Designing a minibinder for a clostridial thioesterase domain-containing protein

The target is a thioesterase domain-containing protein from Clostridia.

Target sequence: MFFREPKNNGLDCRLFGTILTQNEECPYHNLLDMYIVELAPGEAVMELPTQKEHLNSMEAVHGGVTFSLLDTVMGIAVRTQNINCVTVEANINYLKPVLKSDNLIAIGKVVKLGKKIIVTEGLINNKEGEKVAVARGTYYNTGQFLAPPAYLIEE

Starting binder: MDEEEVERLEEEIKRLIRMVAKALGDPEEGEAIYDYLKASFNRIQEKAEKLGISEEELRALIERLSNGDSIIAMFLRR

Computed backbone of the complex, before any changes:
């Protein structure tokens, strides 16, 4: 079932709301239609319904879309620990092509919560439950507070 | 193709309607996610515009999907 209501599975409600708002207001996340499905301490679940704008010239989902989803879900998993962060390094192994009429379900988990360096892992399943990609990521702690993205005021 | 995009938009609207209804029934949760719900509605408006759906048409669609209830409008005017 697509477009599930986001579930708070153990976060302070203000932190939950802040993470949801930051994702919903992020222009890049909106561009790719990345939705939060569930948040828990050190863990995030997101989905991305595939659309024509996600396709490469071969009409398969572009690997950059898959990578963006993994980087995002792993970064949000870090933010569930009330840590703002930036990506230091992330790698992905593509396991199966993704077709236009699909839904990507991403899971990100904190593996090691260091003072400044956080290690994460991620995976993506398609709508049939098949694993299409796996990832490891390293994130840098930039502060104790999550702040909403700044609004850009255009002409 | 536009039909599939409209169907996805309708599912997003239904999700927003459900979340607003839940937020009205739990004031603490509602306050915590108010900015998110407003952002979600703004995003729906932007998607509708890209699909060529006017503000009037979107209002009618939301009303139809909420069974004539203006719950979203009432909640987000706060």
């Amino acid at each position: 079932m697509f477009f599930r209501e986001p579930k708070n599975n153990g976060l302070d409600c203000r932190l939950f709301g802040t993470i949801l708002t930051q994702n919903e207001e992020c222009p890049y996340h909106n561009l790719l239609d990345m939705y939060i499905v569930e948040l828990a301490p050190g863990e995030a679940v997101m989905e991305l319904p595939t659309q024509k704008e996600h396709l490469n010239s071969m009409e398969a989902v572009h690997g950059g879309v898959t990578f963006s989803l993994l980087d995002t879900v792993m970064g949000i998993a870090v933010r569930t620990q009330n840590i703002n962060c930036v990506t230091v390094e992330a790698n992905i192994n593509y396991l199966k092509p993704v077709l236009k009429s699909d839904n990507l379900i991403a899971i990100g988990k904190v593996v090691k919560l260091g003072k400044k360096i956080i290690v994460t892992e991620g995976l993506i399943n398609n709508k049939e439950g098949e694993k299409v990609a796996v990832a490891r990521g390293t994130y840098y702690n930039t502060g104790q507070f999550l702040a909403p993205p700044a609004y850009l005021i255009e002409e | 193709m536009d039909e599939e995009e409209v169907e996805r938009l309708e599912e997003e609207i239904k999700r927003l309607i459900r979340m607003v209804a839940k937020a009205l029934g739990d004031p603490e949760e509602g306050e915590a996610i108010y900015d998110y719900l407003k952002a979600s509605f703004n995003r729906i408006q932007e998607k509708a515009e890209k699909l060529g759906i006017s503000e009037e048409e979107l209002r009618a669609l939301i009303e139809r999907l909420s069974n004539g209830d203006s719950i979203i409008a009432m909640f987000l005017r706060r």

All structures and binding effects described here are computer predictions, not measurements.

Problem: What happens if the binder receives R to Q at position 8, in helix 1, and R to Q at position 43, in helix 2?

Solution: Predicted binding is much weaker, and no reliable complex emerges. In the starting binder, R8 rests on target F3 and hydrogen-bonds to the T50 backbone, while R43 forms salt bridges with target E24 and D33. Glutamine is shorter and uncharged, though the blame cannot be divided between the replacements. The starting binder remains the working design.

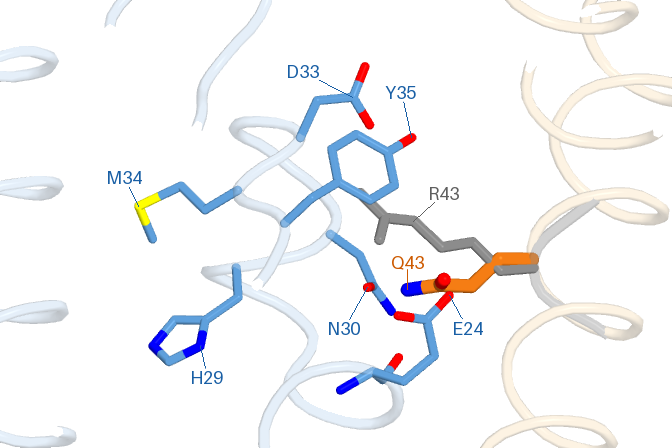
R to Q at position 43, overlaid on the starting pose near target E24, N30 and D33, with the old side chain gray, the new orange and target residues blue. The close-ups each come from a single predicted structure, whose polar contacts are dashed; the text follows the consensus of the predictions, so the two can differ.

Problem: How does the binder fare with E to L at position 5 and R to Y at position 15, both in helix 1?

Solution: The predicted effect is negative. L5 removes a negative charge near target E53 but makes no lasting contact. Y15 lies along target R4, E5 and P6, giving up arginine's contact with F3. Binder R18 also loses its salt bridge to target E5, which may contribute.

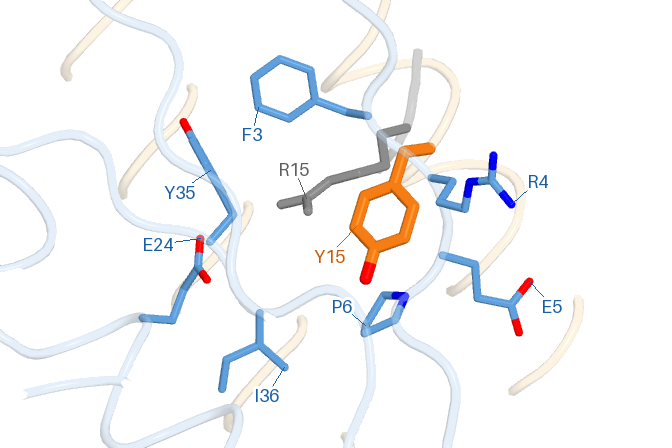
R to Y at position 15, beside target F3, R4, E5 and P6.

Problem: What about R to K at position 15 with R to Q at position 43?

Solution: This variant is expected to be a far weaker binder, with no dependable pose. Lysine keeps the charge of binder R15, which lies along target F3, R4 and E5. Glutamine at 43 again accompanies a collapse, casting suspicion on the loss of R43 without proving it.

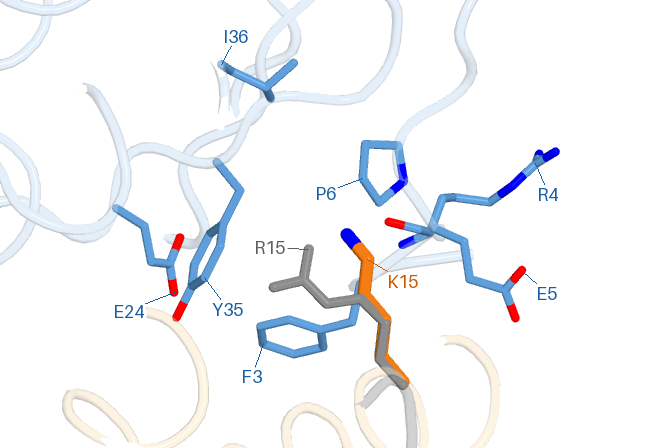
R to K at position 15, overlaid on the starting pose near target F3, R4 and E5.

Problem: What does A to F at position 32, in helix 2, do?

Solution: Predicted binding is stronger. Alanine touches only target C13, whereas phenylalanine also reaches R14, plausibly covering surface that a methyl group leaves exposed. Binder S40 also gains a hydrogen bond to target E24. F32 joins the working design.

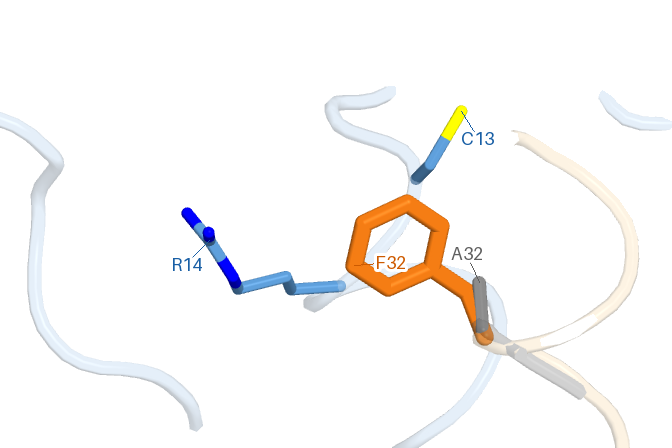
A to F at position 32, next to target C13 and R14.

Problem: What follows from R to Q at position 8 and F to Y at position 32?

Solution: The pair is predicted to diminish binding. Binder Q8 stays on target F3 but trades the T50 backbone hydrogen bond for one to Q51. Y32 touches the same residues as F32, with no hydrogen bond for its added hydroxyl. Either could be responsible, and the working design keeps R8 and F32.

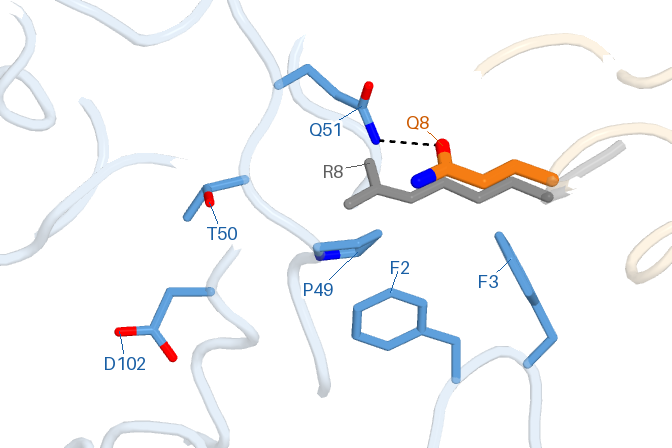
R to Q at position 8, near target F3, T50 and Q51.

Problem: How do E to K at position 5 and E to A at position 11, both in helix 1, affect the binder?

Solution: Predicted binding is improved. Binder E5 sat near the like charge of target E53, and K5 forms a salt bridge with it instead. A11 keeps the contact with target F3 while shedding a negative charge. Turning repulsion into attraction is a plausible explanation, but neither replacement is tested alone. Both enter the working design.

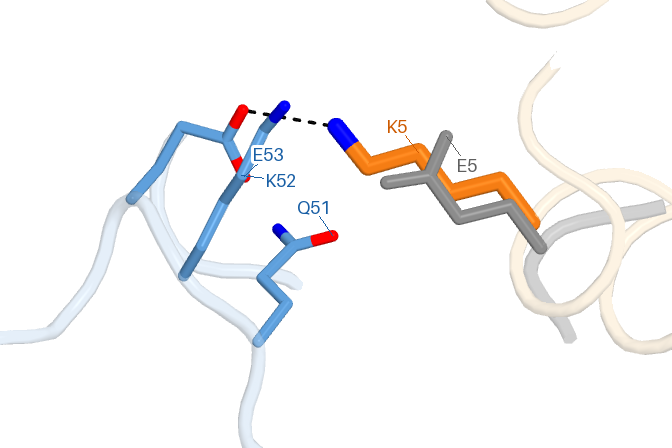
E to K at position 5, near target Q51, K52 and E53.

Problem: What is the effect of R to M at position 8 with Y to S at position 36, in helix 2?

Solution: Predicted binding is sharply reduced. Binder M8 keeps target F3 and P49 and adds Q51, but loses F2 and the T50 hydrogen bond. The Y36 ring spans target P6, L20, T21 and E24. Little serine retains the backbone hydrogen bond to T21 but cannot reach P6 or E24, probably leaving a gap.

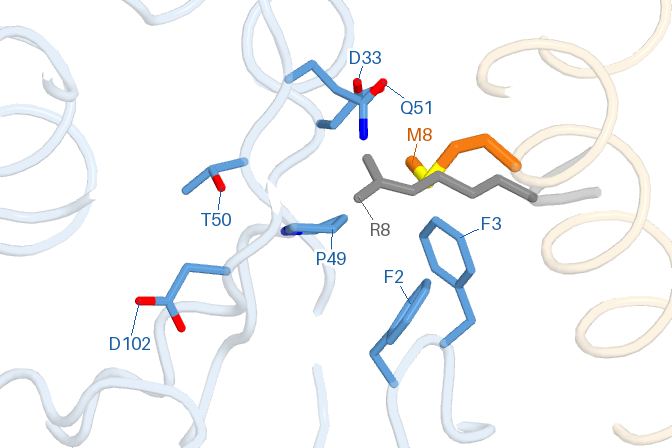
R to M at position 8, among target F2, F3, P49, T50 and Q51.

Problem: What if helix 2 takes E to M at position 29 and R to F at position 43?

Solution: The predicted effect is strongly negative, and the variant has no trustworthy placement. Binder E29 only grazes target C13. R43, however, pairs with target E24 and hydrogen-bonds to N30 and the backbones of H29 and M34. Phenylalanine offers neither charge nor side-chain donors, making it the likelier cause.

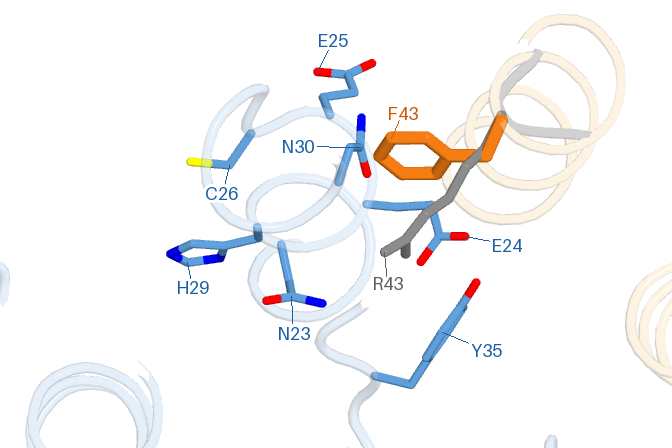
R to F at position 43, overlaid on the working design's pose near target E24, H29, N30 and Y35.

Problem: How does helix 1 respond to E to L at position 12 and M to E at position 19?

Solution: Predicted binding is essentially unchanged. Binder L12 still lies against target F3 and Y35, without glutamate's hydrogen bond to Y35. Binder E19 touches target E5 but lets go of P6, and binder K22 loses its salt bridge to that E5. These losses carry no evident net cost, and the working design stays as it is.

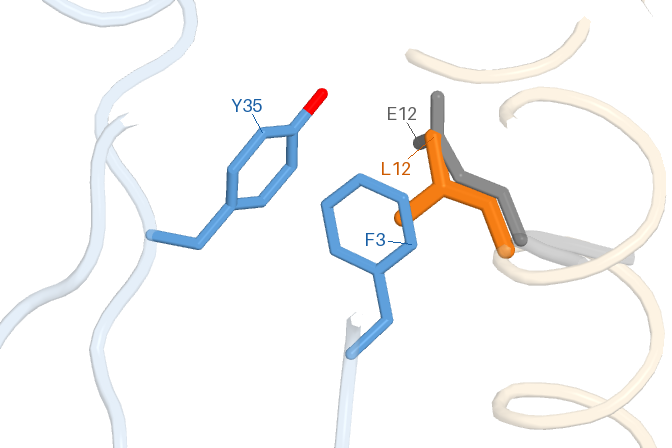
E to L at position 12, against target F3 and Y35.

Problem: What does E to L at position 12 do alone?

Solution: Again, predicted binding is about the same. Leucine preserves the packing on target F3 and Y35, while the hydrogen bonds to Y35 from binder positions 12 and 47 disappear. Covering these rings may matter more than bonding to the hydroxyl, although a new hydrogen bond from binder E4 to target S101 could compensate. E12 stays.

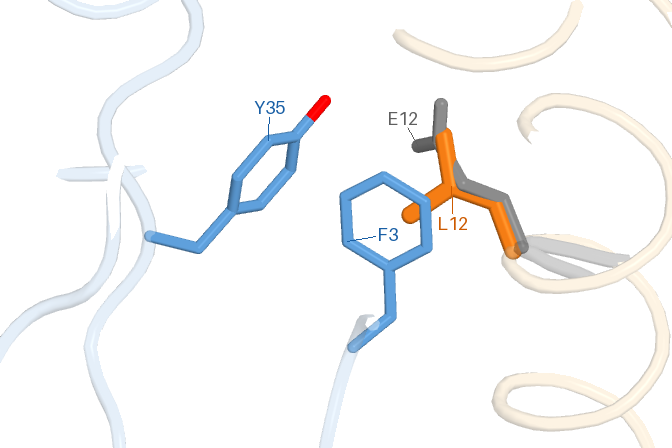
E to L at position 12 as a lone replacement, beside target F3 and Y35.

Problem: What comes of R to M at position 8 with Y to F at position 36?

Solution: The predicted effect is neutral, so neither is adopted. Binder F36 keeps target P6, L20 and E24 covered and retains the backbone hydrogen bond to T21. This variant differs from the earlier M8 variant only at position 36, so serine accounts for the large gap between them. The ring appears important and its hydroxyl dispensable.

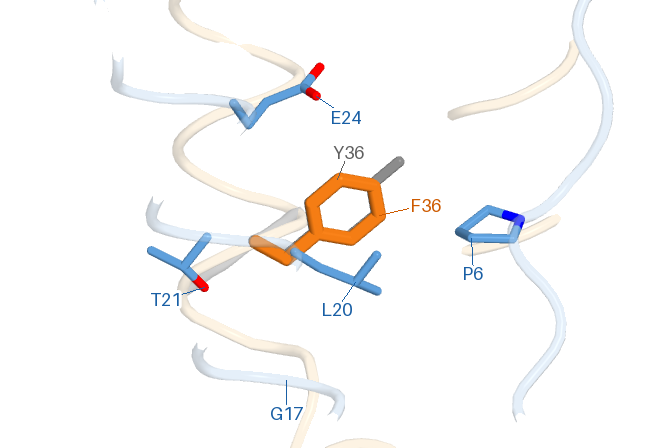
Y to F at position 36, among target P6, L20, T21 and E24.

Problem: And R to H at position 8 with E to L at position 12?

Solution: Predicted binding holds roughly level. Binder H8 covers target F2, F3 and P49 as arginine does, and hydrogen-bonds to Q51 instead of the T50 backbone. L12 packs as before. Position 8 seems not to need arginine specifically, but the working design retains it.

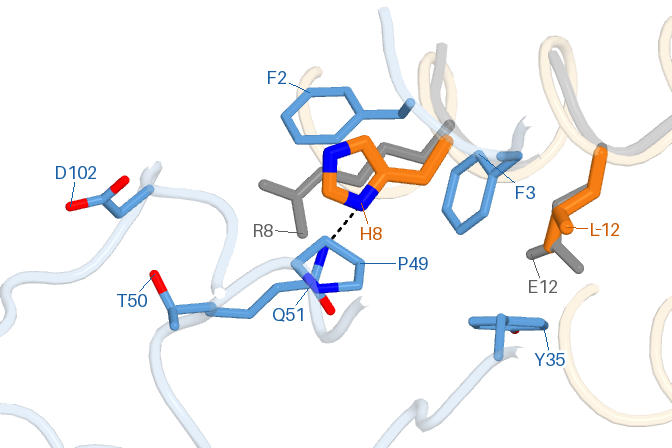
R to H at position 8 and E to L at position 12, near target F2, F3, Y35, P49 and Q51.

Problem: What does M to I at position 19 do?

Solution: This variant is expected to be a weaker binder. Isoleucine touches target E5 and P6 just as methionine does, so those contacts do not explain the result. Since the variant with glutamate here held level, isoleucine's branching close to the backbone may fit less well than a flexible side chain.

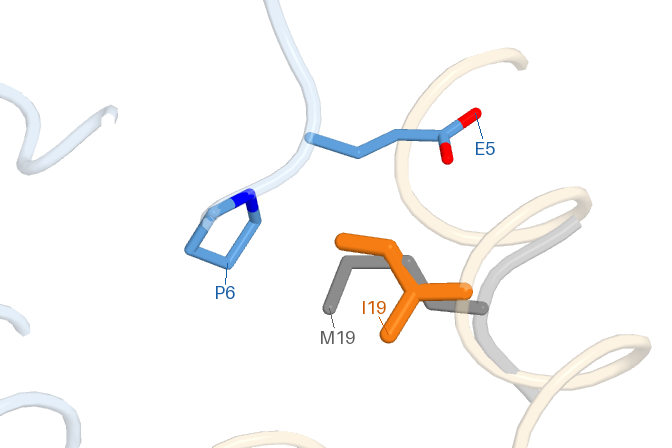
M to I at position 19, beside target E5 and P6.

Problem: What happens with D to Q at position 2, in the binder's N-terminal loop, and A to N at position 39, in helix 2?

Solution: Predicted binding is far weaker. Position 2 has no persistent target contact in either form. Binder A39 sits against target E24 and E25. Asparagine gains a hydrogen bond to E25, but binder S40 loses its packing on E24, and binder E12 and R43 lose theirs on target Y35. The larger residue may crowd a close fit, though it is not tested alone.

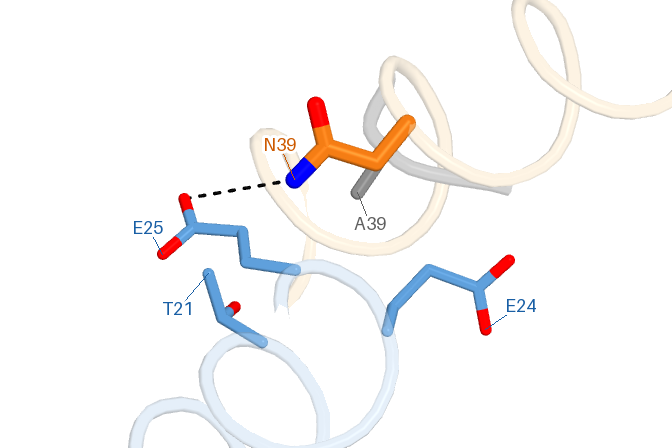
A to N at position 39, near target T21, E24 and E25.

Problem: How does R to L at position 43 fare?

Solution: It is predicted to diminish binding. Leucine keeps only the contact with target N30, losing the salt bridge to E24, the hydrogen bonds and the packing on Y35. This lone replacement shows that R43 matters, most likely because its long, charged side chain suits this acidic, polar patch.

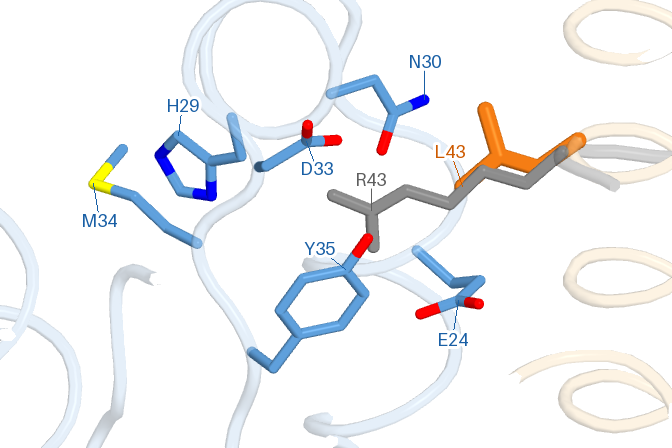
R to L at position 43, among target E24, H29, N30, M34 and Y35.

Problem: What about A to P at position 39?

Solution: Predicted binding is drastically reduced, and no credible complex forms. Proline lacks the backbone NH that a helix relies on. It probably distorts helix 2 where alanine meets target E24 and E25, between binder Y36 and R43.

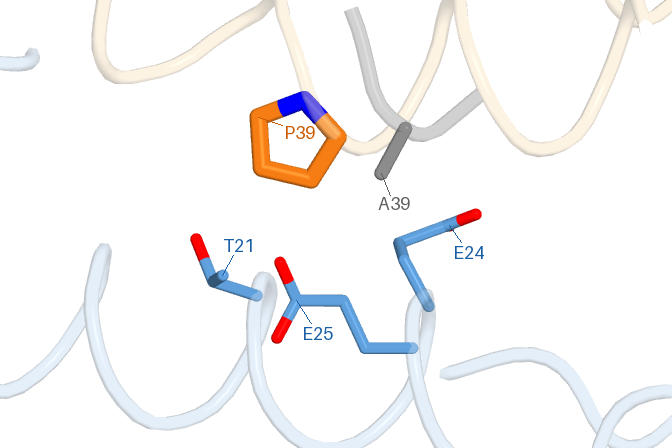
A to P at position 39, overlaid on the working design's pose near target T21, E24 and E25.

Problem: What results from K to W at position 47, in helix 2?

Solution: The predicted effect is large and negative. Lysine forms a salt bridge with target D33 and a hydrogen bond with Y35. Tryptophan gives up both and settles on target F3, while binder A11 loses F3 and binder E12 loses Y35. The lost charge and the intruding bulk may both contribute.

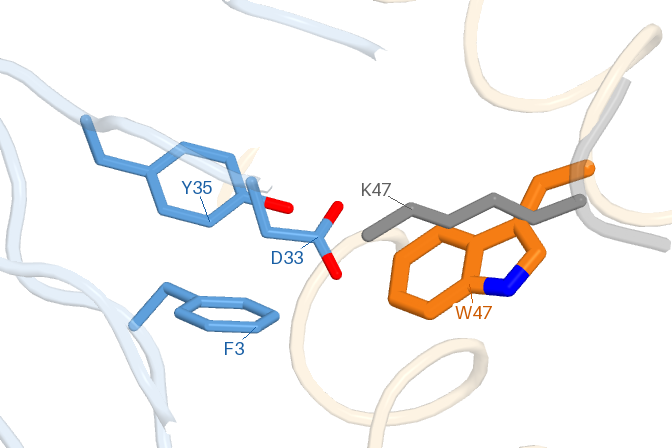
K to W at position 47, near target F3, D33 and Y35.

The best design overall carries A to F at position 32, E to K at position 5 and E to A at position 11. It is expected to be a much stronger binder than the starting design, and its interface is modelled with confidence.

Final binder: MDEEKVERLEAEIKRLIRMVAKALGDPEEGEFIYDYLKASFNRIQEKAEKLGISEEELRALIERLSNGDSIIAMFLRR

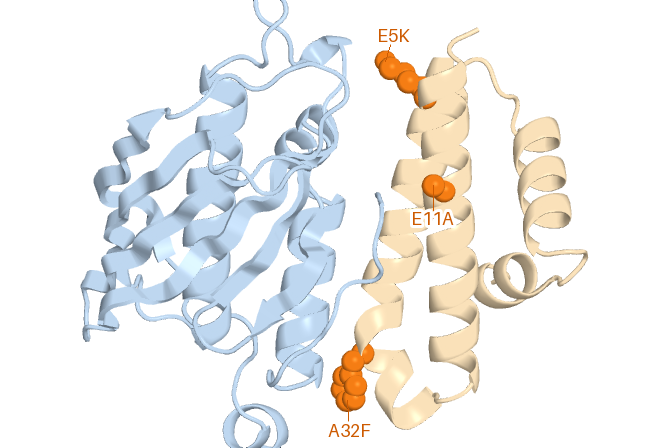
The whole final complex, with the target pale blue, the binder pale orange and the side chains that differ from the start as orange spheres.

On binder helix 2, the predictions favor phenylalanine at 32 against target C13 and R14, an aromatic ring at 36 over P6, L20 and E24, and small, helix-friendly alanine at 39. They also favor long, positive side chains facing the target's acidic residues: R43 for E24 and K47 for D33.

On helix 1, they favor K5 opposite target E53, together with A11. Positions 8 and 12, which cover target F3, are more forgiving: methionine or histidine at 8 and leucine at 12 are tolerated in the combinations tried. R15 and M19 are best left along the target's N-terminal loop. The predictions argue against uncharged residues at 43, serine at 36, proline and probably asparagine at 39, isoleucine at 19 and tryptophan at 47.